The target is a bacterial DnaD domain protein: MAERRMFAKTIIDSDAFLDMPLSSQALYFHLSMRADDDGFINNPKKIQRMVGCGDDDLKLLMAKKFILVFESGVIVIKHWKIHNYIRNDRYKPTLYQEEKAMLTDKESKAYTFSTNVLEPNENVGIPIDNQPVYQMDTQVRLGKDRLGKDRLVVIQKKIHDYYENNGFGSITHKTITDFAYWLEDLINIGATDEDAGEMIIHALGIAIDNNVRKYSYVNSILKDWEKRKFTSVKQVKSEDIKTANKQSKQPAGNRKPRSESYVAMQYEVFIREKQFDSGLTLTEYAKRKKLKTEEVEELKQYIAKQGEPN

The starting design is a 64-residue minibinder: NHHSEMERKARIAKKLHKLVLRFDEKQGRMSPAQQRAFKAGIERAIRTADEELMDRLIRAIDAV

Backbone model:
């Protein structure tokens, strides 16, 4: 996540908020973390399951007016503008413009339904199974004009289509959101909108070539490129050529089907998983991640360079 | 004492906010087994309002 969500003390230190069960408070924080830049959320049921709370927690948030619910199943954080200030260069208008048009905030910074709009019935507003098949949930735009907005939407669709058409499975809301944050992060370090999109496509291509069609693998590649401040596929390819040349003097088994960034990321993931599963061996990790023999050998060599015992 | 109880509630709410934030930030780096373990721990911390457990979970998530 590229930017922290803020919470105003006047709301979260209030008796109304603090008197709720902690499960309701946790749900509110989870909803707020996944809201767009206008405070809208399209998949509250998925977030509810993450917290492990029931429908009563969502109903309590609605009854206490911490969230507003629309007939479409979309919800909004009532106090969003009190909590958050999004800089104009980062602001991305919500996709839920019809719902937004039903609201006003001119009497306070809190959303309320406009005087010409009846409030939805509380029961009508919790359609757990009424989620759109495809949602542009991301608000990744740096406060750009309408043309810039349209370009990022096209890039996102290209990424999502490439993902689904190449055997990664149906793209989930979480993965859509994660790719949106990646676009924002790459743009923030200097990539153009198009270059950021092409880098994500290239990372997916690497996963395809290595037959590791998992978001976690793509994420590891992108994290390495972000750390190295790459802003274009041309830059990525140039560094891969330099690495290959430097390693051309390796023994006859010097096959390197993937970048050093991939191996470093597999190492980081392995070490962190071992912290919570102390019996995890490299062999078991490799089997679970379906690493090729070459990948396992490269990872072993990387571990040896770090001085870590197996 | 109402003032002391509200201070405790506010402290717990701040820790819960931090816990949720850190889990969400690190979730993409976690294995399914790690995610299940952290979710179970967070559910227990919520159920019991256990501040020490919240602190331990935050540190463990930060290490991911």
């Amino acid at each position: 996540m590229a930017e922290r969500r803020m919470f105003a003390k006047t709301i979260i230190d209030s008796d109304a908020f603090l008197d709720m069960p902690l499960s309701s408070q946790a749900l509110y924080f989870h909803l707020s973390m996944r809201a767009d830049d206008d405070g809208f959320i399209n998949n509250p049921k998925k977030i509810q399951r993450m917290v492990g709370c029931g429908d009563d927690d969502l109903k309590l948030l609605m009854a206490k007016k911490f969230i507003l619910v629309f007939e479409s199943g979309v919800i909004v954080i009532k106090h969003w503008k009190i909590h958050n200030y999004i800089r104009n260069d980062r602001y991305k208008p919500t996709l839920y413009q019809e719902e937004k048009a039903m609201l006003t905030d001119k009497e306070s910074k809190a959303y309320t339904f406009s005087t010409n709009v009846l409030e939805p019935n509380e029961n009508v507003g919790i359609p757990i199974d009424n989620q759109p098949v495809y949602q542009m949930d991301t608000q990744v735009r740096l406060g750009k004009d309408r043309l810039g907005k349209d370009r990022l939407v096209v890039i996102q669709k290209k990424i999502h289509d490439y993902y689904e058409n190449n055997g990664f499975g149906s793209i989930t809301h979480k993965t859509i959101t994660d790719f949106a944050y990646w676009l924002e992060d790459l743009i923030n370090i200097g990539a153009t909108d198009e270059d950021a999109g092409e880098m994500i496509i290239h990372a997916l291509g690497i996963a395809i070539d290595n037959n590791v069609r998992k978001y976690s693998y793509v994420n590891s590649i992108l994290k390495d490129w972000e750390k190295r401040k790459f802003t274009s596929v041309k830059q990525v390819k140039s560094e891969d050529i330099k690495t290959a040349n430097k390693q051309s003097k390796q023994p006859a088994g010097n096959r390197k089907p993937r970048s050093e960034s991939y191996v470093a990321m597999q190492y980081e993931v392995f070490i962190r998983e071992k912290q919570f599963d102390s019996g995890l061996t490299l062999t078991e990790y490799a089997k679970r991640k379906k690493l090729k023999t070459e990948e396992v050998e490269e990872l072993k060599q990387y571990i040896a360079k770090q001085g870590e015992p197996n | 004492n109402h003032h002391s109880e509200m201070e405790r509630k506010a402290r717990i709410a701040k820790k819960l906010h931090k816990l949720v934030l850190r889990f969400d930030e690190k979730q993409g780096r976690m294995s399914p087994a790690q995610q299940r373990a952290f979710k179970a721990g967070i559910e227990r911390a919520i159920r019991t309002a256990d501040e020490e457990l919240m602190d331990r979970l935050i540190r463990a998530i930060d290490a991911v």

The target site is mostly helical. It includes nonpolar residues such as F7, L18, L22, F29 and M33, and charged ones such as R4, K9, D13, D19 and D178. All structures and binding changes here come from a prediction model, with nothing measured at the bench. Each trial makes one binder mutation in the incumbent, the best design so far.

## Trial 1: position 21

The starting binder has no reliable pose, so its contacts are unknown. What does L to Q at position 21, in its first helix, do?

Prediction: The variant comes out behind and is dropped. It also lacks a reliable pose, so contacts offer no explanation.

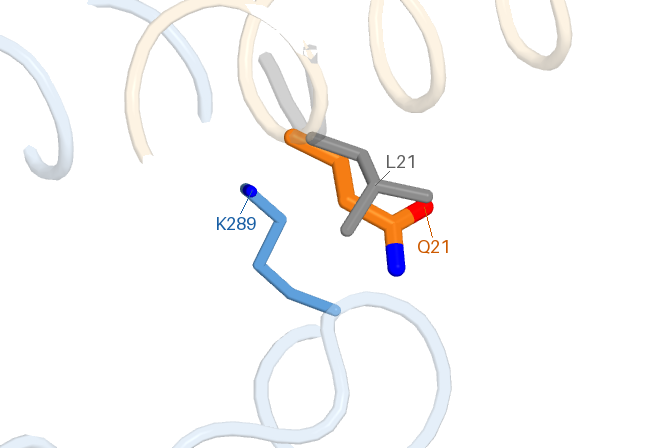
L to Q at position 21, with the old side chain gray, the new one orange and target K289 blue. Only one of the repeated predictions is pictured each time, with dashes for its possible hydrogen bonds; some don't hold up in repeat predictions, and the text doesn't count them.

## Trial 2: position 17

Still without contacts to guide us, what should we expect from H to A at position 17, in the same helix?

Prediction: This mutation is predicted to strengthen binding greatly and is kept. The binder now docks confidently, with A17 against target F7 and F29. A methyl group probably fits beside these rings where histidine cannot.

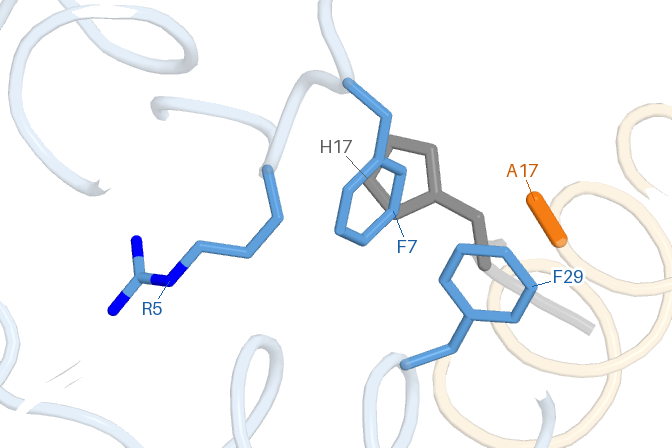
H to A at position 17, with target R5, F7 and F29.

## Trial 3: position 10

Binder A10, also in the first helix, only grazes target D13 and L18. How does A to R at position 10 fare?

Prediction: The variant is superior by the score and becomes the incumbent. The binder shifts, and arginine rests against both residues. Its reach and positive charge plausibly suit this partly acidic surface.

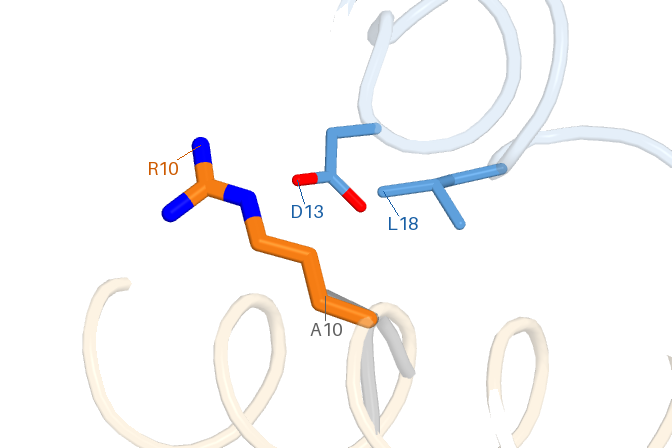
A to R at position 10, with target D13 and L18.

## Trial 4: position 25

Farther along the helix, binder E25 forms a salt bridge with target R4. What follows from E to Y at position 25?

Prediction: The mutation is predicted to be harmful, so E25 stays. In an altered pose, tyrosine touches target A2, apparently a poor exchange for the charge pair.

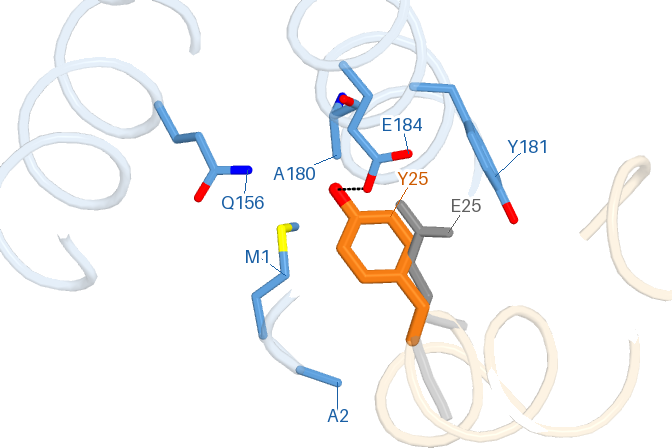
E to Y at position 25, with target residues including M1 and A2.

## Trial 5: position 20

Binder V20 lies against target F29 and H30. Does V to F at position 20 help or hurt?

Prediction: It is predicted to weaken binding and is discarded. Phenylalanine adds target A26, and binder L21 reaches target M6. However, the binder moves, separating its K9 from target D19 and its I46 from target S23. The ring probably levers those contacts apart.

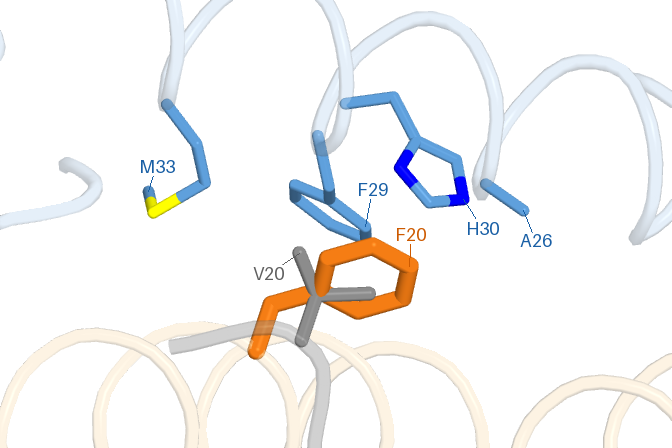
V to F at position 20, with target A26, F29, H30 and M33.

## Trial 6: position 21

In the incumbent, binder L21 contacts target M33. What does L to Q at position 21 do in this setting?

Prediction: It comes out ahead and is carried forward. The pose adjusts, and glutamine touches target R4 and M33 while hydrogen bonding to the backbone of target R5. The contrast with trial 1 suggests that this polar group pays off only once the binder is seated.

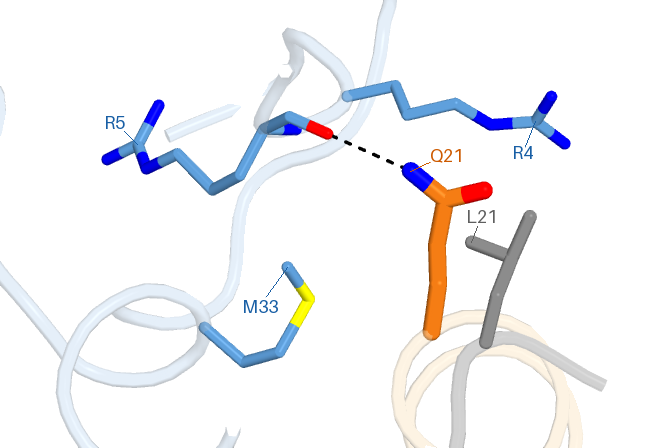
L to Q at position 21, with target R4, R5 and M33.

## Trial 7: position 14

Binder K14, midway along the first helix, sits near the similarly charged target K9. What about K to H at position 14?

Prediction: Histidine is predicted to be helpful and joins the incumbent. It meets target K9 and I12 and hydrogen bonds to target D13. Being mostly neutral, it likely relieves repulsion too.

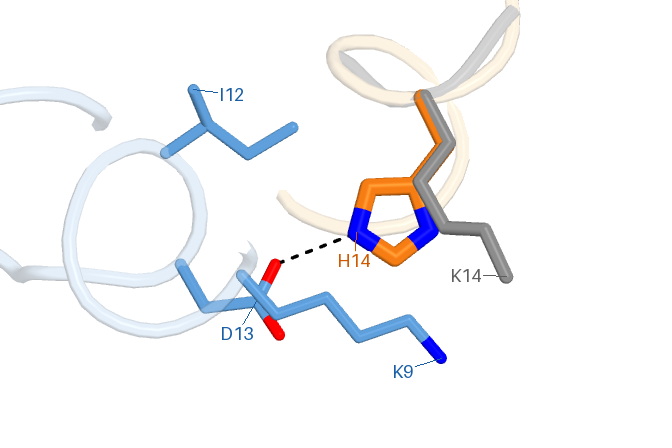
K to H at position 14, with target K9, I12 and D13.

## Trial 8: position 21

Binder Q21 contacts target R4, M33 and the backbone of R5. What happens with the reversal, Q to L at position 21?

Prediction: Leucine is inferior by the score, so Q21 remains. Leucine touches target F7 and M33, but its side chain cannot hydrogen bond. As the binder shifts, its H14 leaves target K9, and its E25 and R22 leave target R4. The lost bonds probably outweigh any relief from separating the arginines.

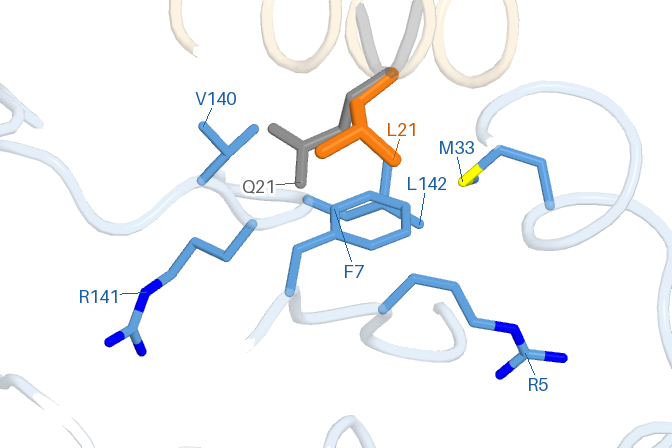
Q to L at position 21, with target residues including R5, F7 and M33.

## Trial 9: position 13

From the first helix, binder A13 lightly brushes target I12, L18, Q25 and F29. How does A to L at position 13 turn out?

Prediction: The variant falls far behind, and A13 stays. No dependable pose remains, suggesting that the space is too tight for leucine.

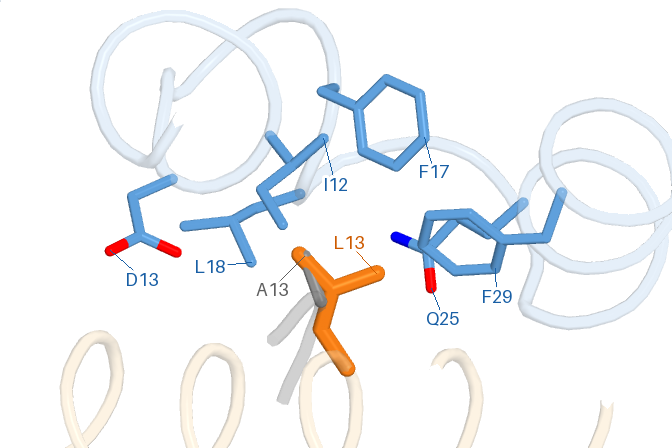
A to L at position 13, with target residues including I12, L18, Q25 and F29.

## Trial 10: position 9

One turn earlier, binder K9 leans on target L18 and forms a salt bridge with target D19. What comes of K to L at position 9?

Prediction: This is predicted to weaken binding sharply and is rejected. The binder can no longer be placed confidently. Leucine offers nonpolar surface but no charge, so the salt bridge is a likely anchor.

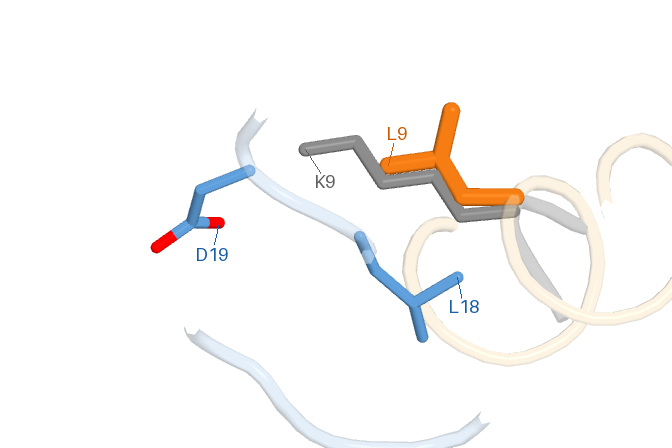
K to L at position 9, with target L18 and D19.

## Trial 11: position 13

Return to binder A13 and its faint contact with target I12, L18, Q25 and F29. Does A to H at position 13 behave differently from leucine?

Prediction: Histidine is also predicted to be very harmful and is dropped. Docking again becomes uncertain. With both polar and nonpolar replacements failing, size is the probable problem.

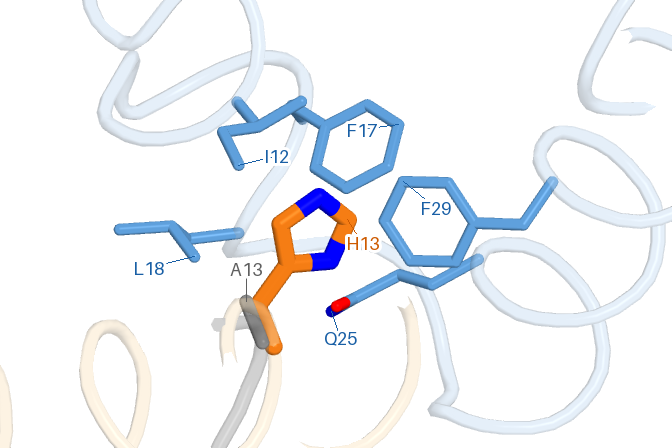
A to H at position 13, with target I12, F17, L18, Q25 and F29.

## Trial 12: position 49

A49, in a binder loop, just reaches target L22. What would A to L at position 49 do?

Prediction: The variant is far inferior by the score, so the incumbent stands. Leucine settles against target L22, but I46 in the binder's second helix loses target A26. The bulk may displace that helix, though these contacts hardly explain so large a drop.

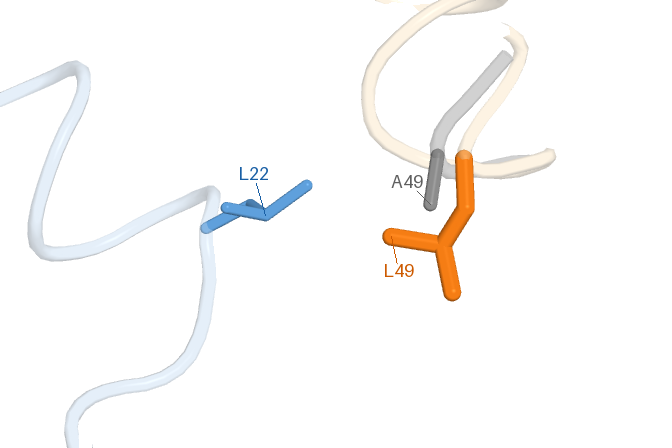
A to L at position 49, with target L22.

## Trial 13: position 2

At the start of the first helix, binder H2 touches target Y181, and its backbone hydrogen bonds to target D185. How does H to R at position 2 compare?

Prediction: It is predicted to be harmless but brings no clear gain, so H2 stays. Arginine keeps both contacts and approaches the positive target R141. The backbone bond presumably tolerates either side chain.

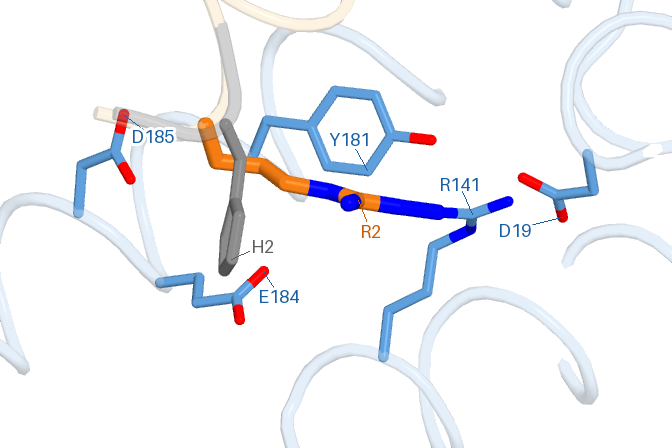
H to R at position 2, with target residues including R141, Y181 and D185.

## Trial 14: position 22

Binder R22, late in the first helix, lies near another positive residue, target R4. What is the effect of R to L at position 22?

Prediction: The two designs come out about level, and R22 is retained. Leucine finds no lasting target contact, while binder K18 now approaches target R4. One repulsion may simply replace another.

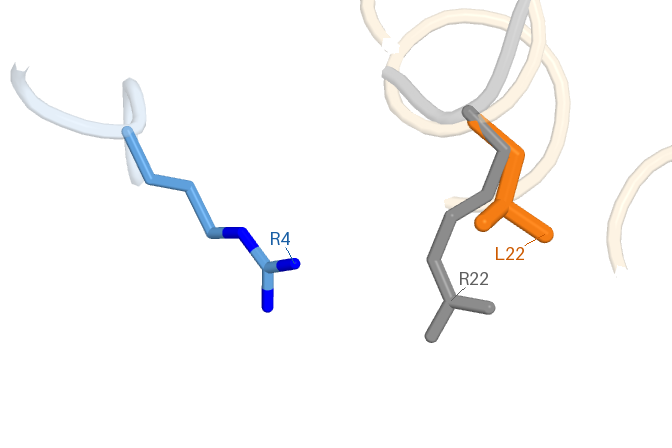
R to L at position 22, with target R4.

## Trial 15: position 10

Binder R10 now contacts target D13, L18 and the like-charged K174, and forms a salt bridge with target D178. Where does R to G at position 10 leave the design?

Prediction: It comes out behind, so arginine stays. The pose changes, and glycine only skims target D13 and L18. Lost packing and charge pairing probably matter, and glycine may also loosen the helix.

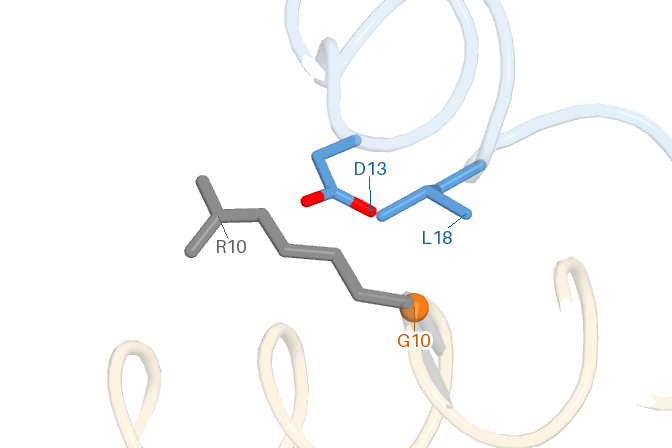
R to G at position 10, with target D13 and L18.

## Trial 16: position 16

Binder L16, in the first helix, nestles among target L22, Q25, A26 and F29. What does L to F at position 16 bring?

Prediction: The mutation is predicted to be highly harmful and is discarded. Phenylalanine keeps these contacts except for target Q25. The binder moves, its Q21 gaining target F7 and its I46 losing target L22. The rigid ring likely fits this space poorly.

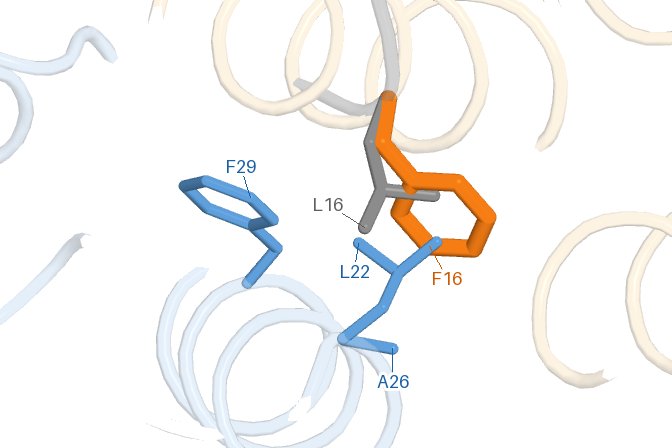
L to F at position 16, with target L22, A26 and F29.

## What the target wants

The best design overall is: NHHSEMERKRRIAHKLAKLVQRFDEKQGRMSPAQQRAFKAGIERAIRTADEELMDRLIRAIDAV

It carries A to R at position 10, K to H at position 14, H to A at position 17 and L to Q at position 21. It comes out far ahead of the start in the prediction, with a confidently modelled interface.

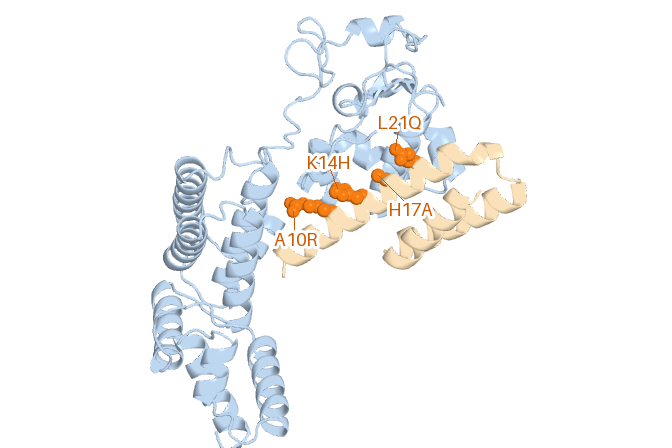
The final complex, with the target pale blue, the binder pale orange and side chains that differ from the start as orange spheres.

The predictions favor a binder helix with small residues at positions 13 and 17, facing target F29 and its neighbors. Around these, they favor aliphatic side chains, binder L16 and V20, supported by I46 from the second helix.

They also favor polar residues with specific partners. Binder K9, R10 and E25 pair with target D19, D178 and R4, respectively. Binder H14 hydrogen bonds to target D13, and binder Q21 to the backbone of target R5. Binder positions 2 and 22 each tolerate the one replacement tried.

The predictions argue against giving up those polar partnerships, placing phenylalanine at binder position 16 or 20, or adding bulk at 13, 17 or 49. On this target, an alanine that makes little contact does not necessarily mark room to fill.